The target is an OsmC family protein from Caldalkalibacillus thermarum: MKETLTYRAKENGFIINLPYGELHVSGDAQYGFRPYQLLVSAVAVCSGGVLRKILHKQRIKIDDIALSAEVTRREEGAQEIEKIHIHFKITGKNLSEQKIEKALALTRKHCSMVQSVKDSIEISESYELIDPEEN

The starting design is a 68-residue minibinder: GPLPGESPAERAERELRAALALVDRLEAALERRGHSDAEIDRIIDEMFDVFKRDEDIEAFFREALRRN

The target's site is mostly helical. Nonpolar V50, I54 and L106 lie beside H110, amid lysines and the loop residue R59, and the binder meets them mainly with its first two helices. All structures and binding effects here are computed predictions, not measurements.

## Round 1: position 13

What does E13->T do in the binder's first helix? Predicted affinity falls sharply, and no reliable pose emerges. E13 only grazes target H110 and S112, so its contacts hardly explain the loss. Threonine's poor fit to helices may contribute.

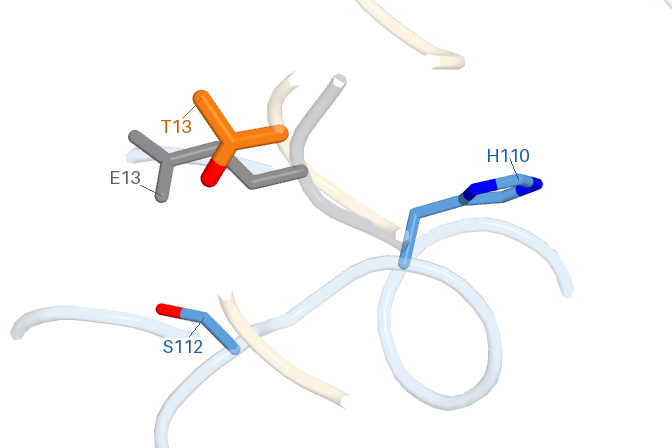
E13->T is overlaid on the earlier pose near target H110 and S112, with the old side chain gray, the new one orange and target residues blue. Throughout, dashed lines are the polar contacts of just the one model drawn; the text follows the consensus of the predictions, so the two can differ.

## Round 2: position 16

How does L16->Q fare one turn along? Predicted binding is much weaker. Leucine rests against target I54 and H110, whereas the glutamine variant cannot be placed with confidence. A polar amide probably suits this greasy patch badly.

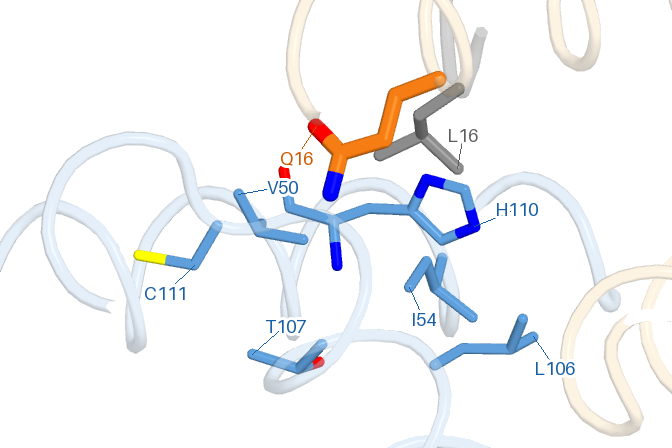
L16->Q is overlaid on the earlier pose, near target I54, L106 and H110.

## Round 3: position 57

What about I57->F in the third helix? It is predicted to be beneficial and becomes the incumbent. Isoleucine touches target L106, yet phenylalanine makes no lasting target contact. Elsewhere, binder D37 and I40 engage target R59 and binder D24 settles against target K57, while salt bridges to target K99 and a backbone hydrogen bond to K102 disappear. The gain may come indirectly, from reseating the helices.

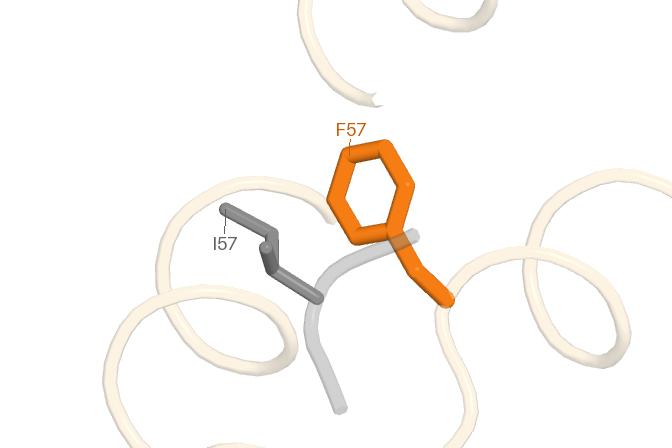
I57->F is shown with the old binder overlaid on the new pose and no target residue close enough to draw.

## Round 4: position 40

Does I40->Q help in the second helix? The variant scores below the incumbent. Packing against target R59 gives way to a hydrogen bond with it, and binder F48 shifts from target L106 to I54. An exposed hydrogen bond competes with water and may not repay the lost packing.

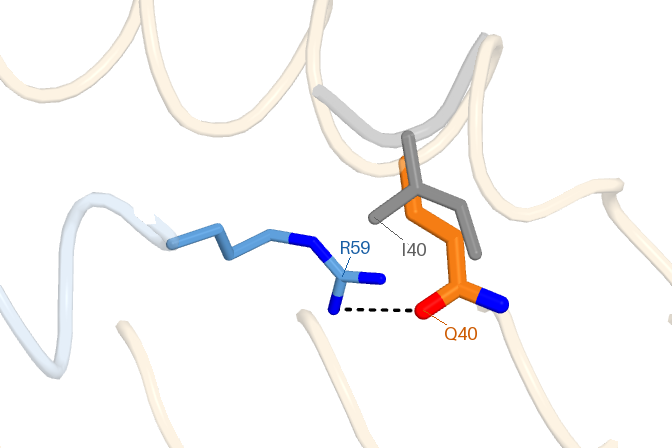
I40->Q is shown beside target R59.

## Round 5: position 48

How much difference does the single hydroxyl of F48->Y make? It is predicted to be strongly deleterious. Phenylalanine lies against target K57, Q58 and L106, but tyrosine yields no dependable pose. The hydroxyl may be crowded or buried without a partner.

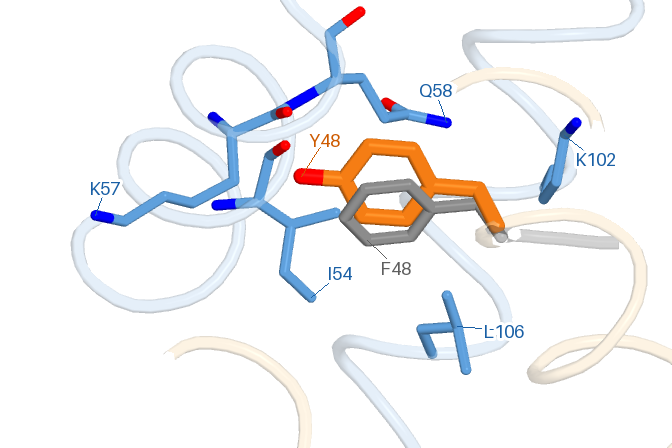
F48->Y is overlaid on the earlier pose, among target I54, K57, Q58 and L106.

## Round 6: positions 12 and 20

What happens with A12->K and L20->M together? The result is a far poorer predicted binder, with no convincing pose. In the incumbent, A12 nestles against target H110 with a backbone hydrogen bond, and L20 lies along target K53 and K57. Lysine may bring unwelcome bulk and charge, but methionine could share the blame.

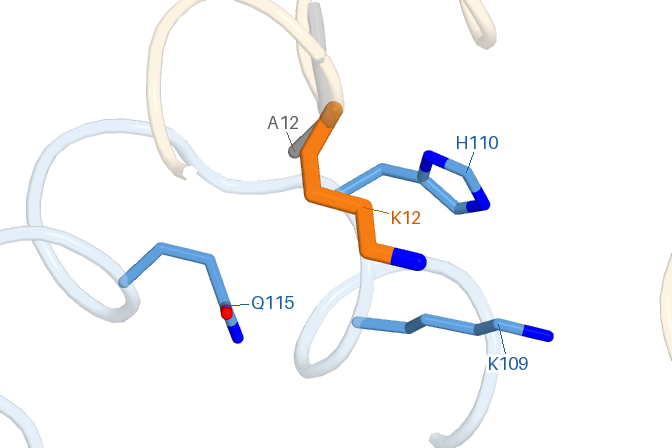
A12->K is shown near target K109, H110 and Q115.

## Round 7: position 52

Where does K52->V, late in the second helix, leave the design? Predicted affinity rises, and the mutation is kept. Lysine touches target K102; valine reaches both K102 and L106, although binder D41 loses its packing on target R59. Adding nonpolar contact and removing a positive charge beside a lysine plausibly both help.

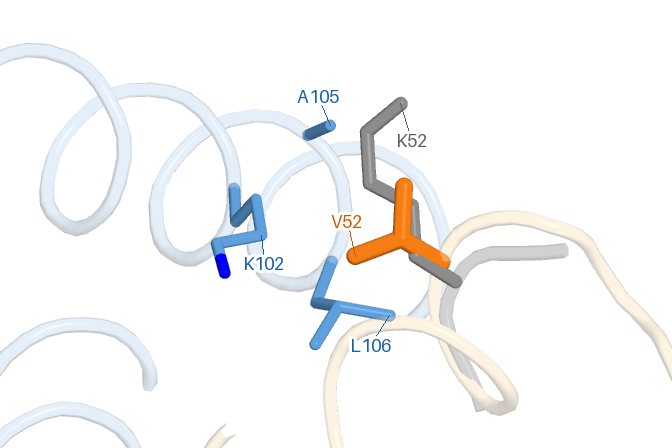
K52->V is shown with target K102, A105 and L106.

## Round 8: positions 51 and 52

How do F51->M and V52->G fare as a pair? Predicted binding is weaker. F51 covers target L106 and H110, and V52 covers K102 and L106, but their replacements make only glancing contact. Salt bridges from binder E31 to target R59 and binder D45 to target K102 also go. Glycine may loosen the helix, though the two effects are not separated here.

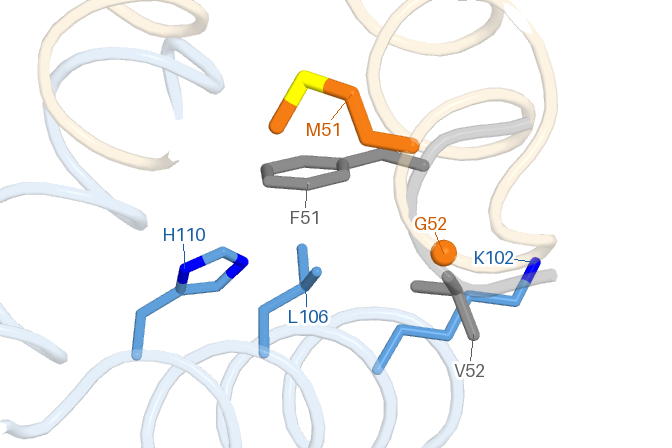
F51->M and V52->G are shown near target K102, L106 and H110.

## Round 9: positions 31 and 51

And if F51->M comes with E31->I in the first helix? This pair scores above the incumbent and replaces it. Position 31 gives up its salt bridge to target R59, methionine holds target L106 without H110, and binder F48 gains target I54. Neither mutation can claim the credit alone, but methionine's presence here points to glycine as the likelier problem in round 8.

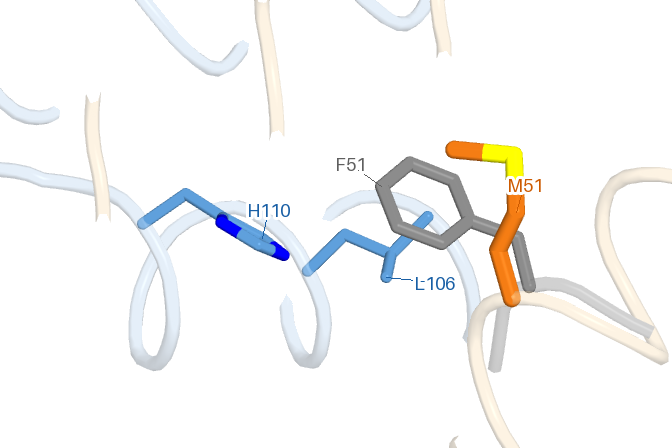
F51->M is shown with target L106 and H110.

## Round 10: positions 11 and 52

What follows from R11->Q with V52->A? Predicted affinity falls. Position 11 has no stable target contact either way, and alanine still touches target K102 and L106, while binder D45 and F48 even add contacts to K102. Alanine may fill the space less well, but the contacts do not settle the cause.

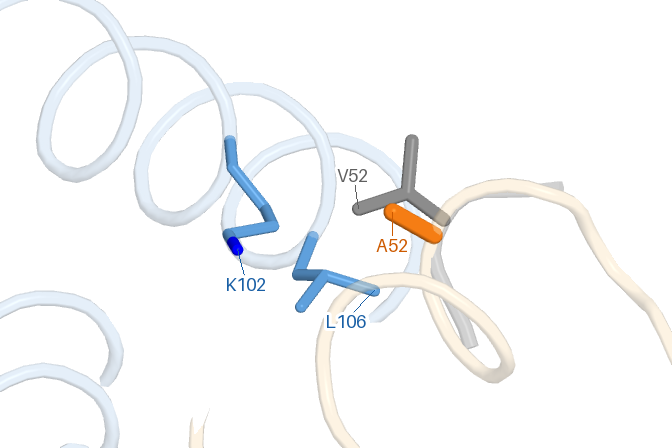
V52->A is shown beside target K102 and L106.

## Round 11: position 45

Does the second helix welcome D45->Y? The variant scores far below the incumbent. Aspartate touches target K99 and forms a salt bridge with K102. Tyrosine rests on both and hydrogen bonds to K102, but is uncharged, which suggests that charge pairing matters more here than added surface.

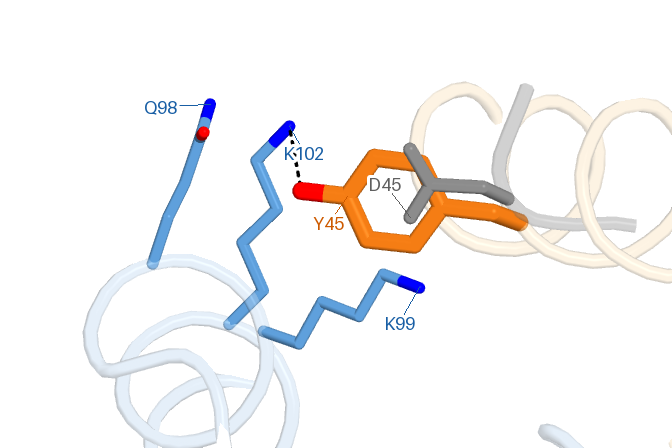
D45->Y is shown with target Q98, K99 and K102.

## Round 12: positions 16 and 41

What do L16->T and D41->Q do together? Predicted binding is far weaker. Threonine keeps target H110 but loses I54. Glutamine trades a salt bridge with target R59 for packing and a hydrogen bond to the Q58 backbone. Binder A9 and A12 also lose target S112 and H110 respectively, so the first helix seems to loosen, though either mutation could drive the loss.

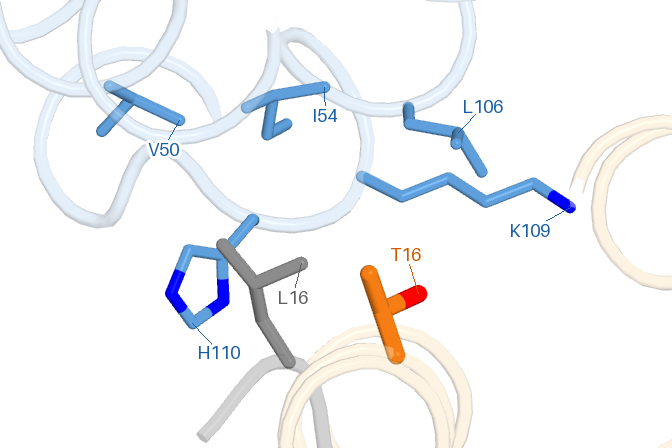
L16->T is shown near target I54, L106 and H110.

## Round 13: positions 18 and 57

How does A18->E, in the first helix, fare with F57->V? The pair gives a better predicted binder, and both carry forward. Neither position holds a steady target contact before or after, so contacts offer no explanation. Extra negative charge might suit this basic site, or the binder's own packing might improve.

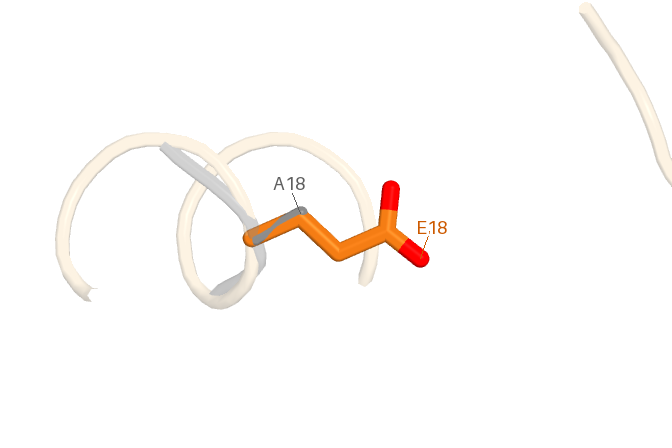
A18->E is shown with no target residue near enough to draw.

## Round 14: position 41

What does D41->A do alone? It is predicted to be deleterious. Aspartate forms a salt bridge with target R59, which alanine scarcely reaches. The charge pair appears useful, consistent with round 12.

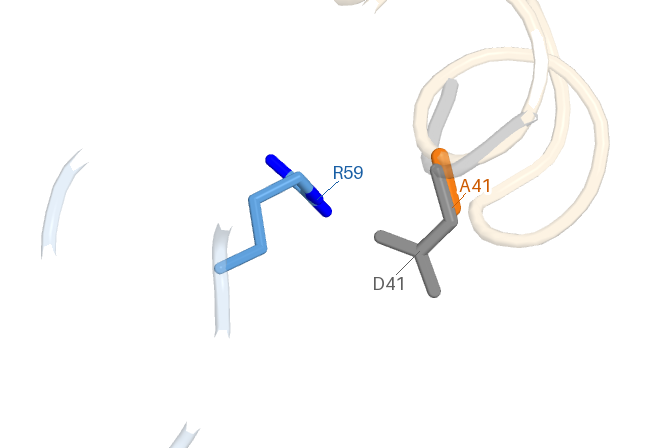
D41->A is shown beside target R59.

## Round 15: positions 48 and 54

What about F48->E with D54->E in the following loop? Predicted affinity plunges, leaving no trustworthy pose. In the incumbent, F48 spans target I54, K57, Q58 and L106, and D54 pairs with target K109. Replacing the ring with a charge is the likelier cause, since position 54 stays acidic, but neither change is isolated.

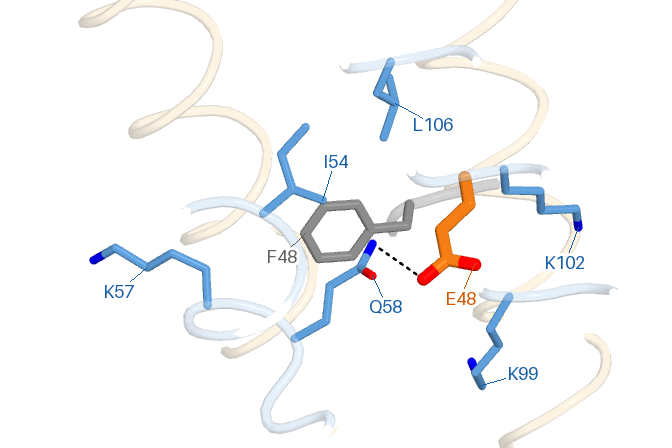
F48->E is shown among target I54, K57, Q58 and L106.

## Round 16: positions 12 and 48

How does the design take A12->I with F48->V? It becomes a much poorer predicted binder. Isoleucine touches target H110 and Q115 but lacks alanine's backbone hydrogen bond. Valine abandons the ring's partners for target K102, and binder L16 loses target I54. Nonpolar character seems insufficient when size and shape change.

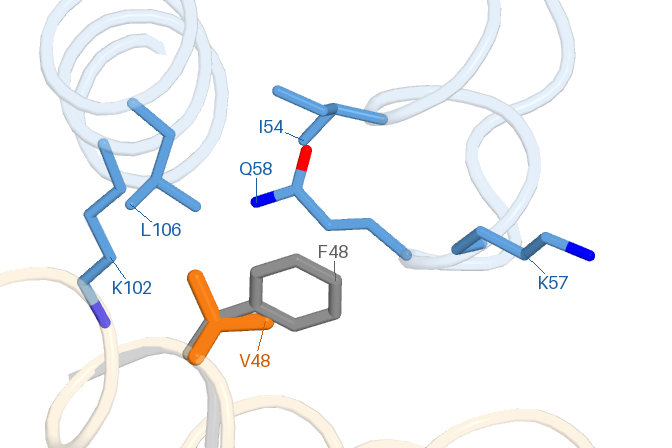
F48->V is shown with target I54, K57, Q58, K102 and L106.

## Round 17: positions 13 and 27

What comes of two charge reversals, E13->R and E27->R? They are predicted to be severely deleterious. Position 13 still just brushes target H110 and S112. R27 hydrogen bonds to the target K57 backbone, but puts positive charge beside R59, formerly its salt-bridge partner. Binder D37, I40 and D41 all lose R59, suggesting repulsion, although R13 may also contribute.

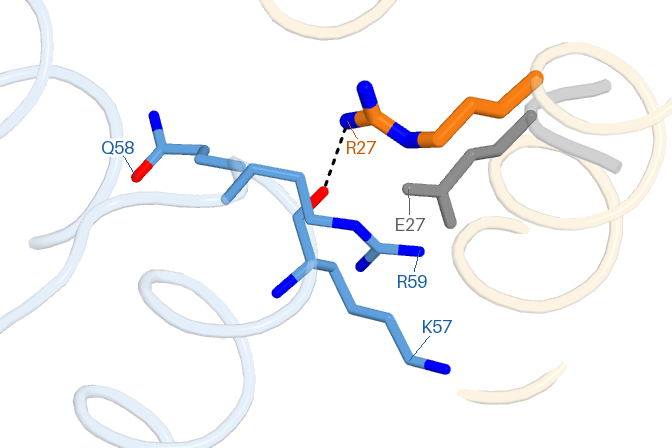
E27->R is shown near target K57, Q58 and R59.

## Round 18: positions 12 and 52

How do two leucines, A12->L and V52->L, compare? The variant scores below the incumbent. L12 keeps the backbone hydrogen bond to target H110 but packs against Q115 instead. L52 retains target L106 and swaps K102 for A105 and a backbone hydrogen bond to K109. Binder L16, D45 and D49 each lose packing, perhaps because the added bulk shifts the helices.

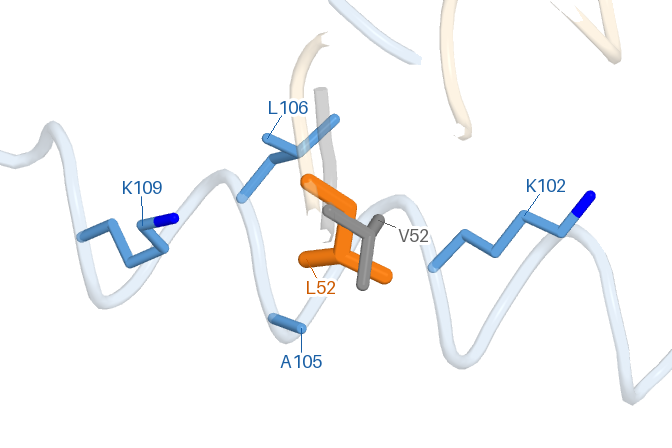
V52->L is shown with target K102, A105, L106 and K109.

## What the target wants

The best design comes from round 13 and carries A18->E, E31->I, F51->M, K52->V and I57->V. It is confidently placed and is a far better predicted binder than the start: GPLPGESPAERAERELREALALVDRLEAALIRRGHSDAEIDRIIDEMFDVMVRDEDVEAFFREALRRN

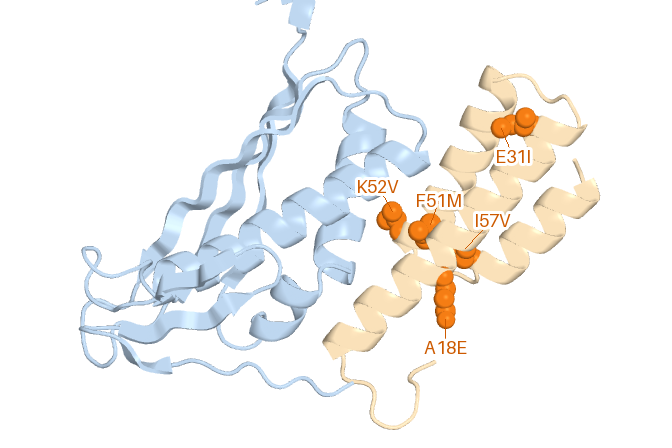
The final complex shows the target in pale blue, the binder in pale orange and the side chains that differ from the start as orange spheres.

The predictions favor a closely fitted nonpolar center: binder L16 against target I54 and H110, F48 across I54, K57, Q58 and L106, and M51 and V52 on L106. Small A12 sits against target H110 and L20 along K53 and K57, though these two positions change only in paired mutations.

Around that center, they favor acids facing the target's positive charges: binder D24 for K57, E27, D37 and D41 for R59, D45 and D49 for K102, and D54 for K109. Binder I40 and I44 add nonpolar support for target R59.

They disfavor polar replacements at binder positions 16, 40 and 48, losing the acids at 41 or 45, and threonine at 13. With less certainty, they also disfavor bulk at 12, departures from valine at 52 and positive charge near target R59.